Designing a minibinder for a calponin-homology domain

A binder at this site must cover hydrophobic side chains that lie right beside charged and polar ones. Burying the first kind is usually favorable, while taking water away from the second has a cost unless a suitable partner replaces it. The target is a calponin-homology (CH) domain-containing protein from Adineta steineri, and the binder is a helical protein of 67 residues.

Target sequence: MTSRNVRGGGAMGGGGAAKAGGEQGGNAAANPTTIKERLLAWCQQATQGYQHVNVTNFSSSWADGMAFCALVHHYLPTSINYEALNPKDRRKNFEIAFKAAEDHGCAPLLDVNDMIEMGNKPDWKCVFTYIQSLYKHFVMMPQAMAARAAATQAGSH

Starting binder sequence: SMLEEALERIIEALENGGDMTREEKEGGFERFLFLALSLPGLTPEELREKFRRAADALDASLAADAQ

The two are predicted to dock like this:
Amino acid sequence: MTSRNVRGGGAMGGGGAAKAGGEQGGNAAANPTTIKERLLAWCQQATQGYQHVNVTNFSSSWADGMAFCALVHHYLPTSINYEALNPKDRRKNFEIAFKAAEDHGCAPLLDVNDMIEMGNKPDWKCVFTYIQSLYKHFVMMPQAMAARAAATQAGSH
Amino acid sequence: SMLEEALERIIEALENGGDMTREEKEGGFERFLFLALSLPGLTPEELREKFRRAADALDASLAADAQ
């Protein structure tokens, strides 16, 4: 009875499907992409080409802080000196990434000490939560701000 | 609010989801986060509390399946 095929209503994939209405692909192997799978793909695209980073999950791939730094640097390239980072300096990497994001307005949802305490396999729920909030900040909010700016300009004529 | 009601329904489904697969329960958690981040006016502390509640509900639900 697993209807992985159509998440939440058959629109645009899993949990995000609340919006899109079109069903595409009606092929026999149509596997709907979960929210987790789509978010992972976004992380992989945003961190493509970054040294020391190979995002494959929401746990161990994030344990040394380099993936967080790469993701934030991708959107905020002047906020982080990526080439100076050392994968072995985990605490520093978390501090750099989380501060740069917070300074740019991202909600500070992860604690550096908690990440260090979780070690090499942090709880995927904690990481996923933070990454989803970054997606909202870097992708969704700019779209909303652009729409609001367009609406404001409608009054100039 | 409708979003808050939807969030409560997800928690209830996780707590009562004996027929749900592990993937369906995790999908519920993922949807909870997506919707909670859409709520206006929450402080970071309020968001963390909602996420902790959802994570705890998921963990309890998965632990019950192991019994």

All structures here are computed, and each mutation's effect is inferred from the predicted interface rather than measured. Each mutant is made from and compared with the parent, meaning the best design so far.

1. Problem: Glu26, in the binder's second helix, forms a salt bridge with target Lys36 and rests against target Trp124. Assess whether E26M damages binding. Solution: It does; predicted binding suffers badly, and the parent is kept. The mutant has no reliable placement on the target, so its contacts cannot be read. Methionine is similar in length but uncharged, which suggests that the carboxylate matters here.

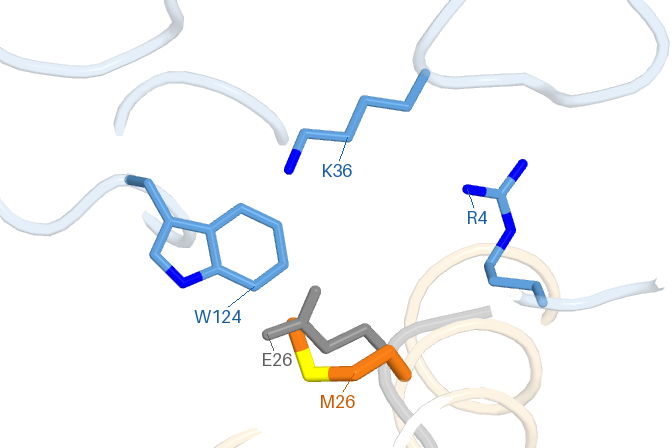
E26M is shown with target Arg4, Lys36 and Trp124, with the old side chain in gray, the new one in orange and target residues in blue. In every panel, a dashed line is a polar contact in that particular model; the text follows the consensus of the predictions, so the two can differ.

2. Problem: Binder Glu24, also in the second helix, has no steady contact with the target. Is binding lower or higher after E24F? Solution: Much lower in the prediction, so the mutation is dropped. No dependable bound arrangement emerges, and no direct contact explains the loss. Trading a charge for an aromatic ring may disturb the binder's own surface or fold.

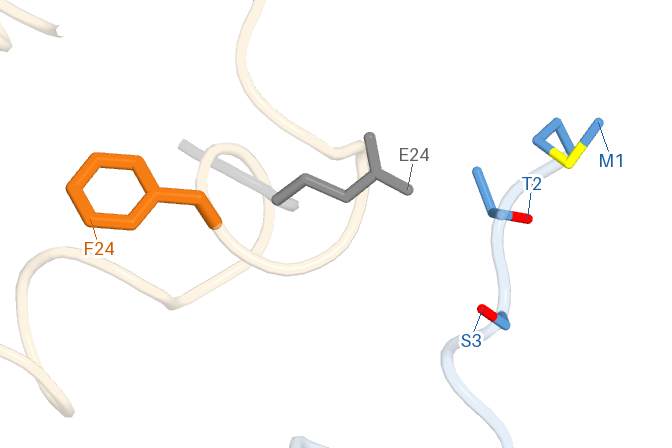
The E24F mutant is laid onto the parent's pose, with target Met1, Thr2 and Ser3.

3. Problem: Phe51, in the binder's third helix, lies against target Leu109 and Thr129. Is the F51L mutant a stronger binder? Solution: No, it is predicted to be weaker, and Phe51 stays. Leucine still touches Thr129 but no longer reaches Leu109. The smaller side chain probably fills this space less well than the ring does.

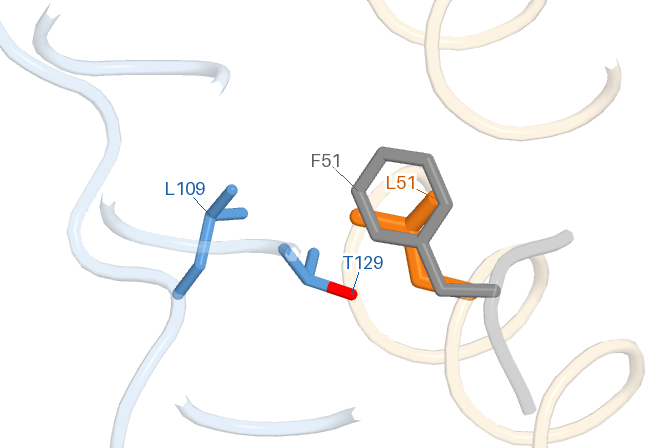
F51L is shown with target Leu109 and Thr129.

4. Problem: Binder Glu23 sits in the second helix with no consistent partner on the target. Does E23W leave binding unchanged? Solution: No, modelled binding goes down sharply, and the parent stands. The mutant's position on the target is uncertain, so contacts offer no explanation. As with E24F, a large aromatic group replaces an acid, and either the added bulk or the lost charge could be responsible.

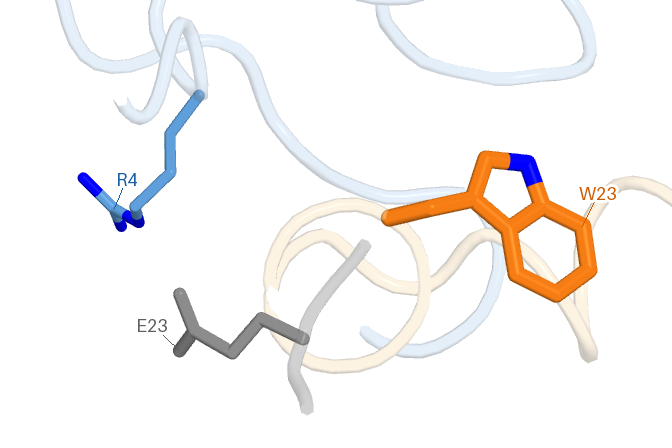
The E23W mutant is laid onto the parent's pose, with target Arg4.

5. Problem: Leu37, in the binder's second helix, leans on target Gln132 and Ser133, and its backbone forms a hydrogen bond to target Lys136. Does L37S make the binder stick better? Solution: No, it makes predicted binding far worse, so Leu37 is retained. The complex can no longer be modelled with confidence. Serine could offer the same backbone hydrogen bond, so the likelier cause is the loss of leucine's nonpolar bulk, perhaps along with its preference for helices.

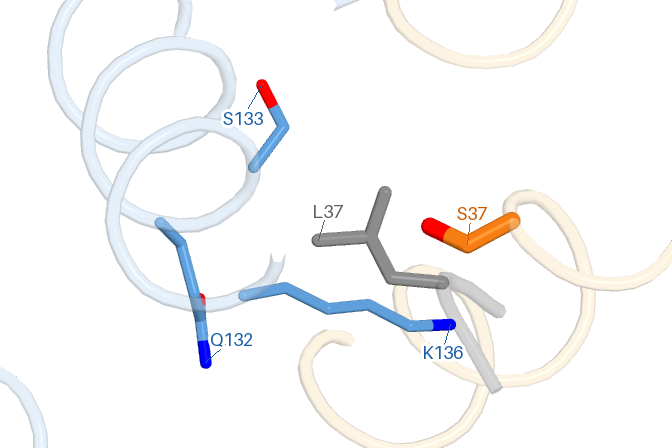
L37S is shown with target Gln132, Ser133 and Lys136.

6. Problem: Binder Arg31, in the second helix, only grazes target Ile35. Assess whether R31H damages binding. Solution: It doesn't; computed binding is about the same, and with no gain the parent is kept. Histidine brushes Ile35 just as lightly. This position seems to lie at the rim of the interface, where neither side chain contributes much.

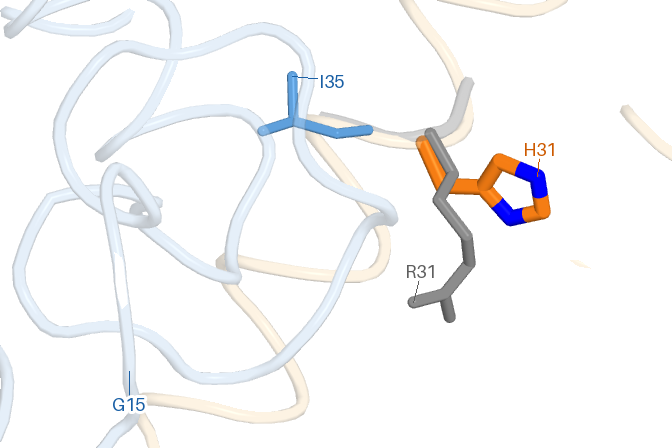
R31H is shown with target Gly15 and Ile35.

7. Problem: Phe34, in the binder's second helix, touches target Met140. Is binding lower or higher after F34V? Solution: Higher, by prediction, and this mutant becomes the parent. Val34 sits against target Ile35 and Gln132 instead of Met140. A compact, branched hydrophobic group plausibly fits between the isoleucine and the glutamine more comfortably than a ring can.

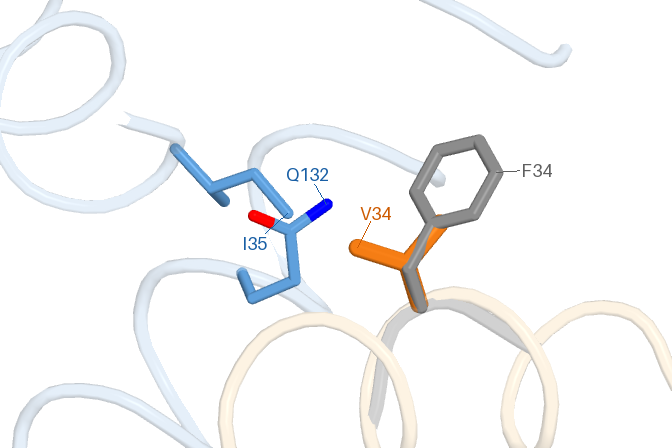
F34V is shown with target Ile35 and Gln132, with the earlier binder laid onto the mutant's pose.

8. Problem: Binder Arg52, in the third helix, makes no lasting contact with the target. Is the R52S mutant a stronger binder? Solution: No, it is expected to be much weaker, and it is set aside. Serine has no steady contact either, but elsewhere binder Glu30 loses its salt bridge with target Lys36. The effect appears indirect. Arginine may support the binder's helical structure, though the contacts do not establish this.

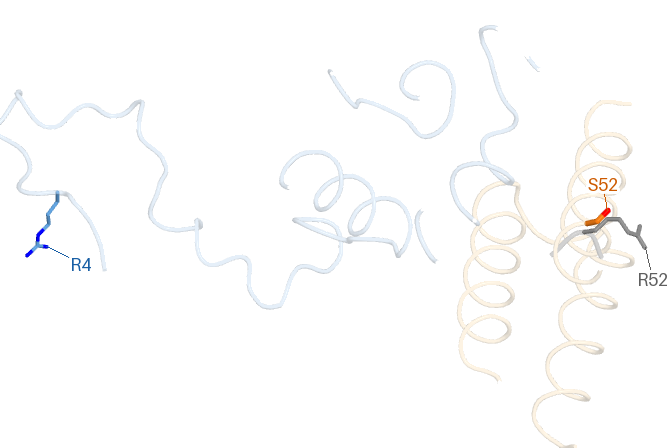
R52S is shown with target Arg4.

9. Problem: Ile10 lies in the binder's first helix and has no regular contact with the target. Does I10F leave binding unchanged? Solution: No, predicted binding goes up, and the parent now carries both F34V and I10F. Phe10 also stays clear of the target, while binder Phe51 loses touch with target Leu109. These contacts do not explain the gain, although the larger ring may adjust how the binder's helices fit together. The result also suggests that the cost of F51L involves more than losing Leu109.

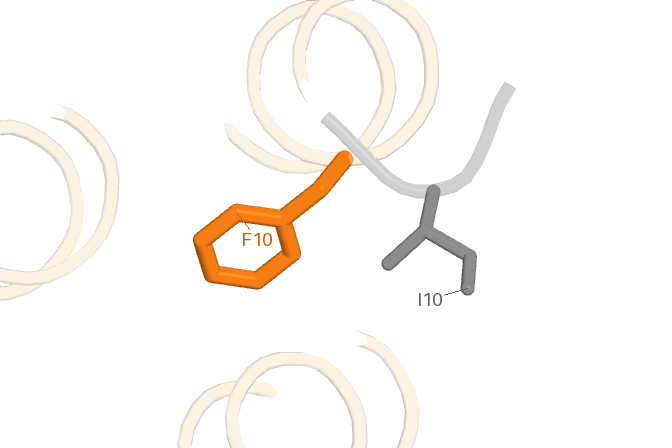
I10F is shown with no target residue close enough to be drawn.

10. Problem: Binder Val34, in the second helix, nestles against target Ile35 and Gln132. Does V34W make the binder stick better? Solution: No, it makes modelled binding much worse, and Val34 stays. Tryptophan touches both of those residues and extends to target Tyr135 and Met140, but the binder shifts on the target. The bulky indole probably pushes it out of its preferred seat, so wider contact need not mean a better fit.

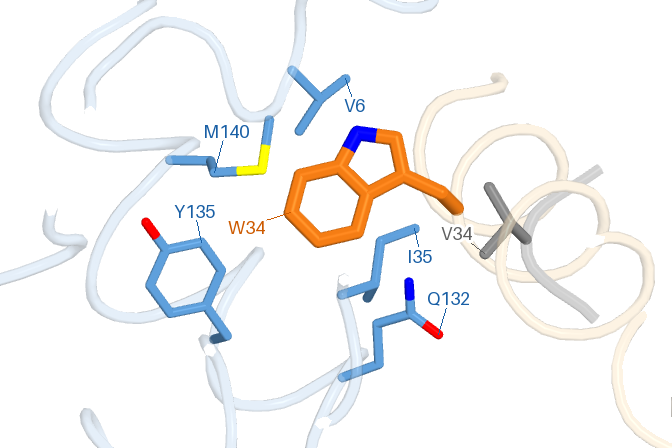
V34W is shown with target Val6, Ile35, Gln132, Tyr135 and Met140.

11. Problem: The same binder valine presents a wholly nonpolar side chain to target Ile35 and Gln132. Assess whether V34Q damages binding. Solution: It does; predicted binding suffers greatly, and the parent is unchanged. Glutamine keeps the contact with Ile35 but loses Gln132. A longer, polar side chain is likely costly to bury here. Taken with phenylalanine and tryptophan, it suggests that this position suits something both small and hydrophobic.

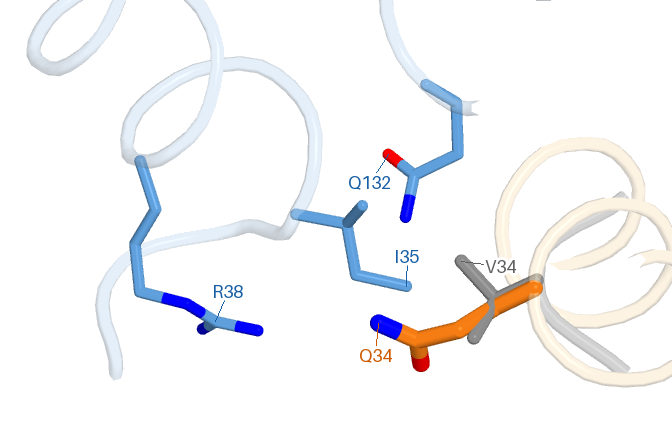
V34Q is shown with target Ile35, Arg38 and Gln132.

12. Problem: Asp59, in the binder's third helix, forms a salt bridge with target Lys125 while lying near the like charge of target Asp123. Is binding lower or higher after D59E? Solution: Far lower, as computed, so Asp59 is kept. Glutamate has the same two charged neighbors. Elsewhere, binder Phe51 regains target Leu109, and binder Glu26 loses its salt bridge with target Lys36. Accommodating the extra methylene may strain the wider interface, even though the charge is conserved.

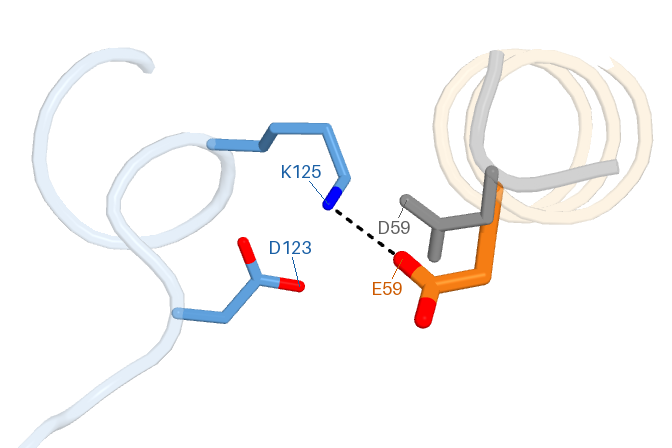
D59E is shown with target Asp123 and Lys125.

13. Problem: Binder Glu30, in the second helix, lies against target Ile35, Lys36 and Phe128. It also forms a salt bridge with that lysine and a hydrogen bond to its backbone. Is the E30I mutant a stronger binder? Solution: No, it is predicted to bind about as well, and the parent keeps Glu30. Isoleucine gives up the polar bonds but touches target Pro32, Ile35, Lys36, Trp124 and Phe128. Binder Arg31 now meets Pro32 too, while binder Glu26 loses its bridge to Lys36 and binder Val34 parts from target Gln132. Added hydrophobic contact seems to offset these losses, so the salt bridges to Lys36 are apparently not indispensable.

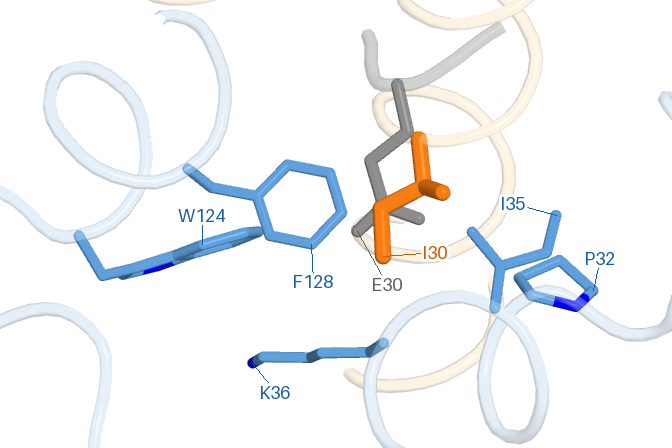
E30I is shown with target Pro32, Ile35, Lys36, Trp124 and Phe128.

14. Problem: Ala55, in the binder's third helix, rests on target Lys125. Does A55D leave binding unchanged? Solution: No, expected binding goes down, and Ala55 remains. Aspartate still touches Lys125 and adds a salt bridge with it, but also comes close to target Asp123. Repulsion between the acids, along with the cost of partly burying a charge, probably outweighs the new attraction.

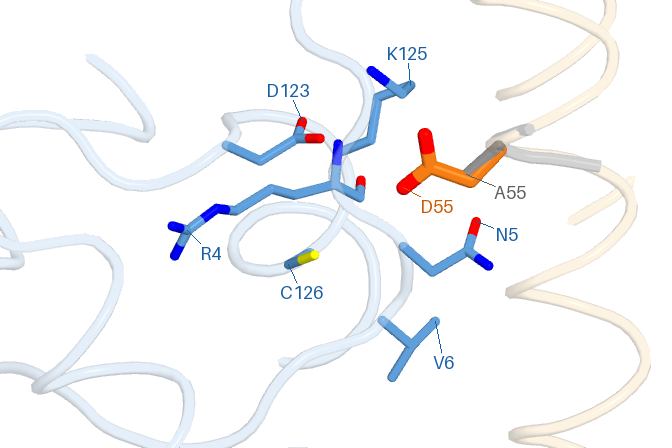
A55D is shown with target Arg4, Asn5, Val6, Asp123, Lys125 and Cys126.

15. Problem: Binder Glu30 pairs with target Lys36 through both charge and a hydrogen bond, and also touches target Ile35 and Phe128. Does E30Y make the binder stick better? Solution: No, it makes predicted binding far worse, and the mutation is dropped. Tyrosine meets target Pro32, Lys36, Trp124 and Phe128, but neither it nor binder Val34 touches Ile35. Binder Glu26 loses its bridge to Lys36, while binder Glu23 gains a hydrogen bond to target Thr33. Since E30I gives up the same polar bonds at little cost, the likely difference is that the large ring disrupts packing around target Ile35.

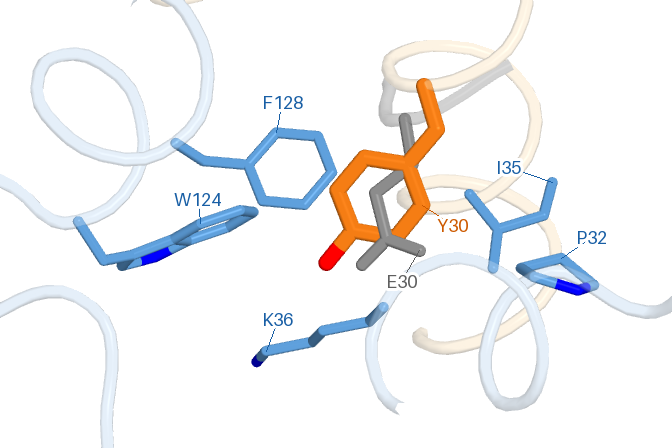
E30Y is shown with target Pro32, Ile35, Lys36, Trp124 and Phe128.

16. Problem: Leu33, in the binder's second helix, sits against target Phe128 and Thr129. Assess whether L33V damages binding. Solution: It doesn't; predicted binding improves, and the mutation is carried forward. Valine keeps both contacts and adds target Gln132, while binder Phe29 now reaches Thr129 as well. The shorter side chain may let the helix settle more snugly against the target.

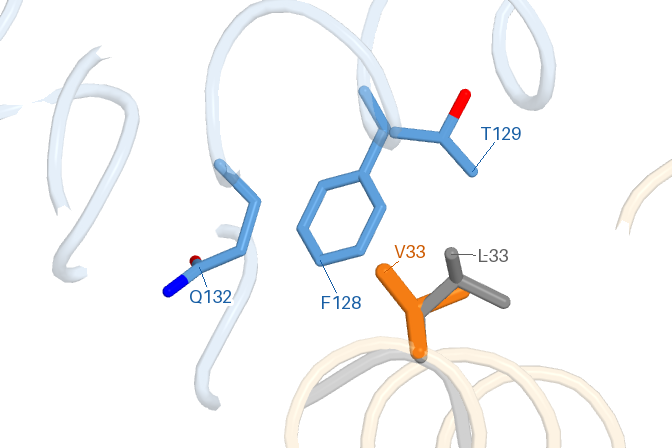
L33V is shown with target Phe128, Thr129 and Gln132.

The best design of the series combines I10F, L33V and F34V. Its interface is modelled with confidence, and its predicted binding is far better than that of the starting design.

Final binder sequence: SMLEEALERFIEALENGGDMTREEKEGGFERFVVLALSLPGLTPEELREKFRRAADALDASLAADAQ

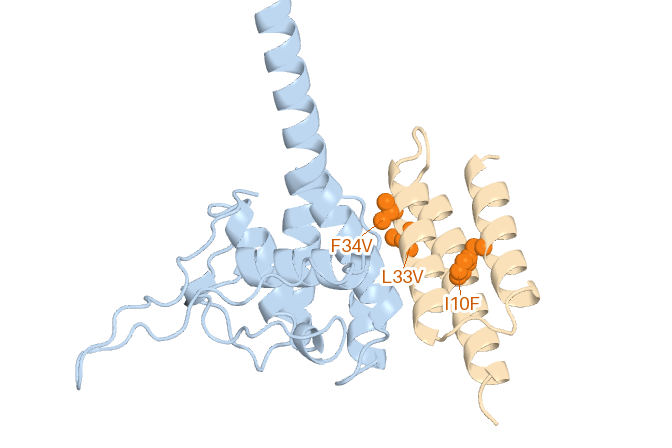
The whole final complex is shown with the target in pale blue, the binder in pale orange and the side chains changed by I10F, L33V and F34V as orange spheres.

The predictions favor a binder that lays closely fitting hydrophobic side chains over target Ile35, Phe128, Thr129 and Gln132. In the binder's second helix, this means compact valines at positions 33 and 34 and the bulk of leucine at 37. In the third helix, phenylalanine is preferred to leucine at 51. Binder Phe29 and Leu58 also touch target Lys125, and binder Pro44, Leu47 and Arg48 meet the target loop at Pro108 and Leu109, but no mutant tests these positions.

Around that center, the predictions favor well-placed acids: binder Glu26 toward target Lys36, and the short binder Asp59 toward target Lys125. Binder position 30 accepts either glutamate or isoleucine, and position 55 does better with alanine than with another acid near target Asp123. Away from direct contact, the favored binder has Phe10 and keeps Glu23, Glu24 and Arg52. The changes to avoid, by these predictions, are aromatic rings at binder positions 23, 24, 30 and 34, glutamine at 34, serine at 37 or 52, methionine at 26 and a longer acid at 59.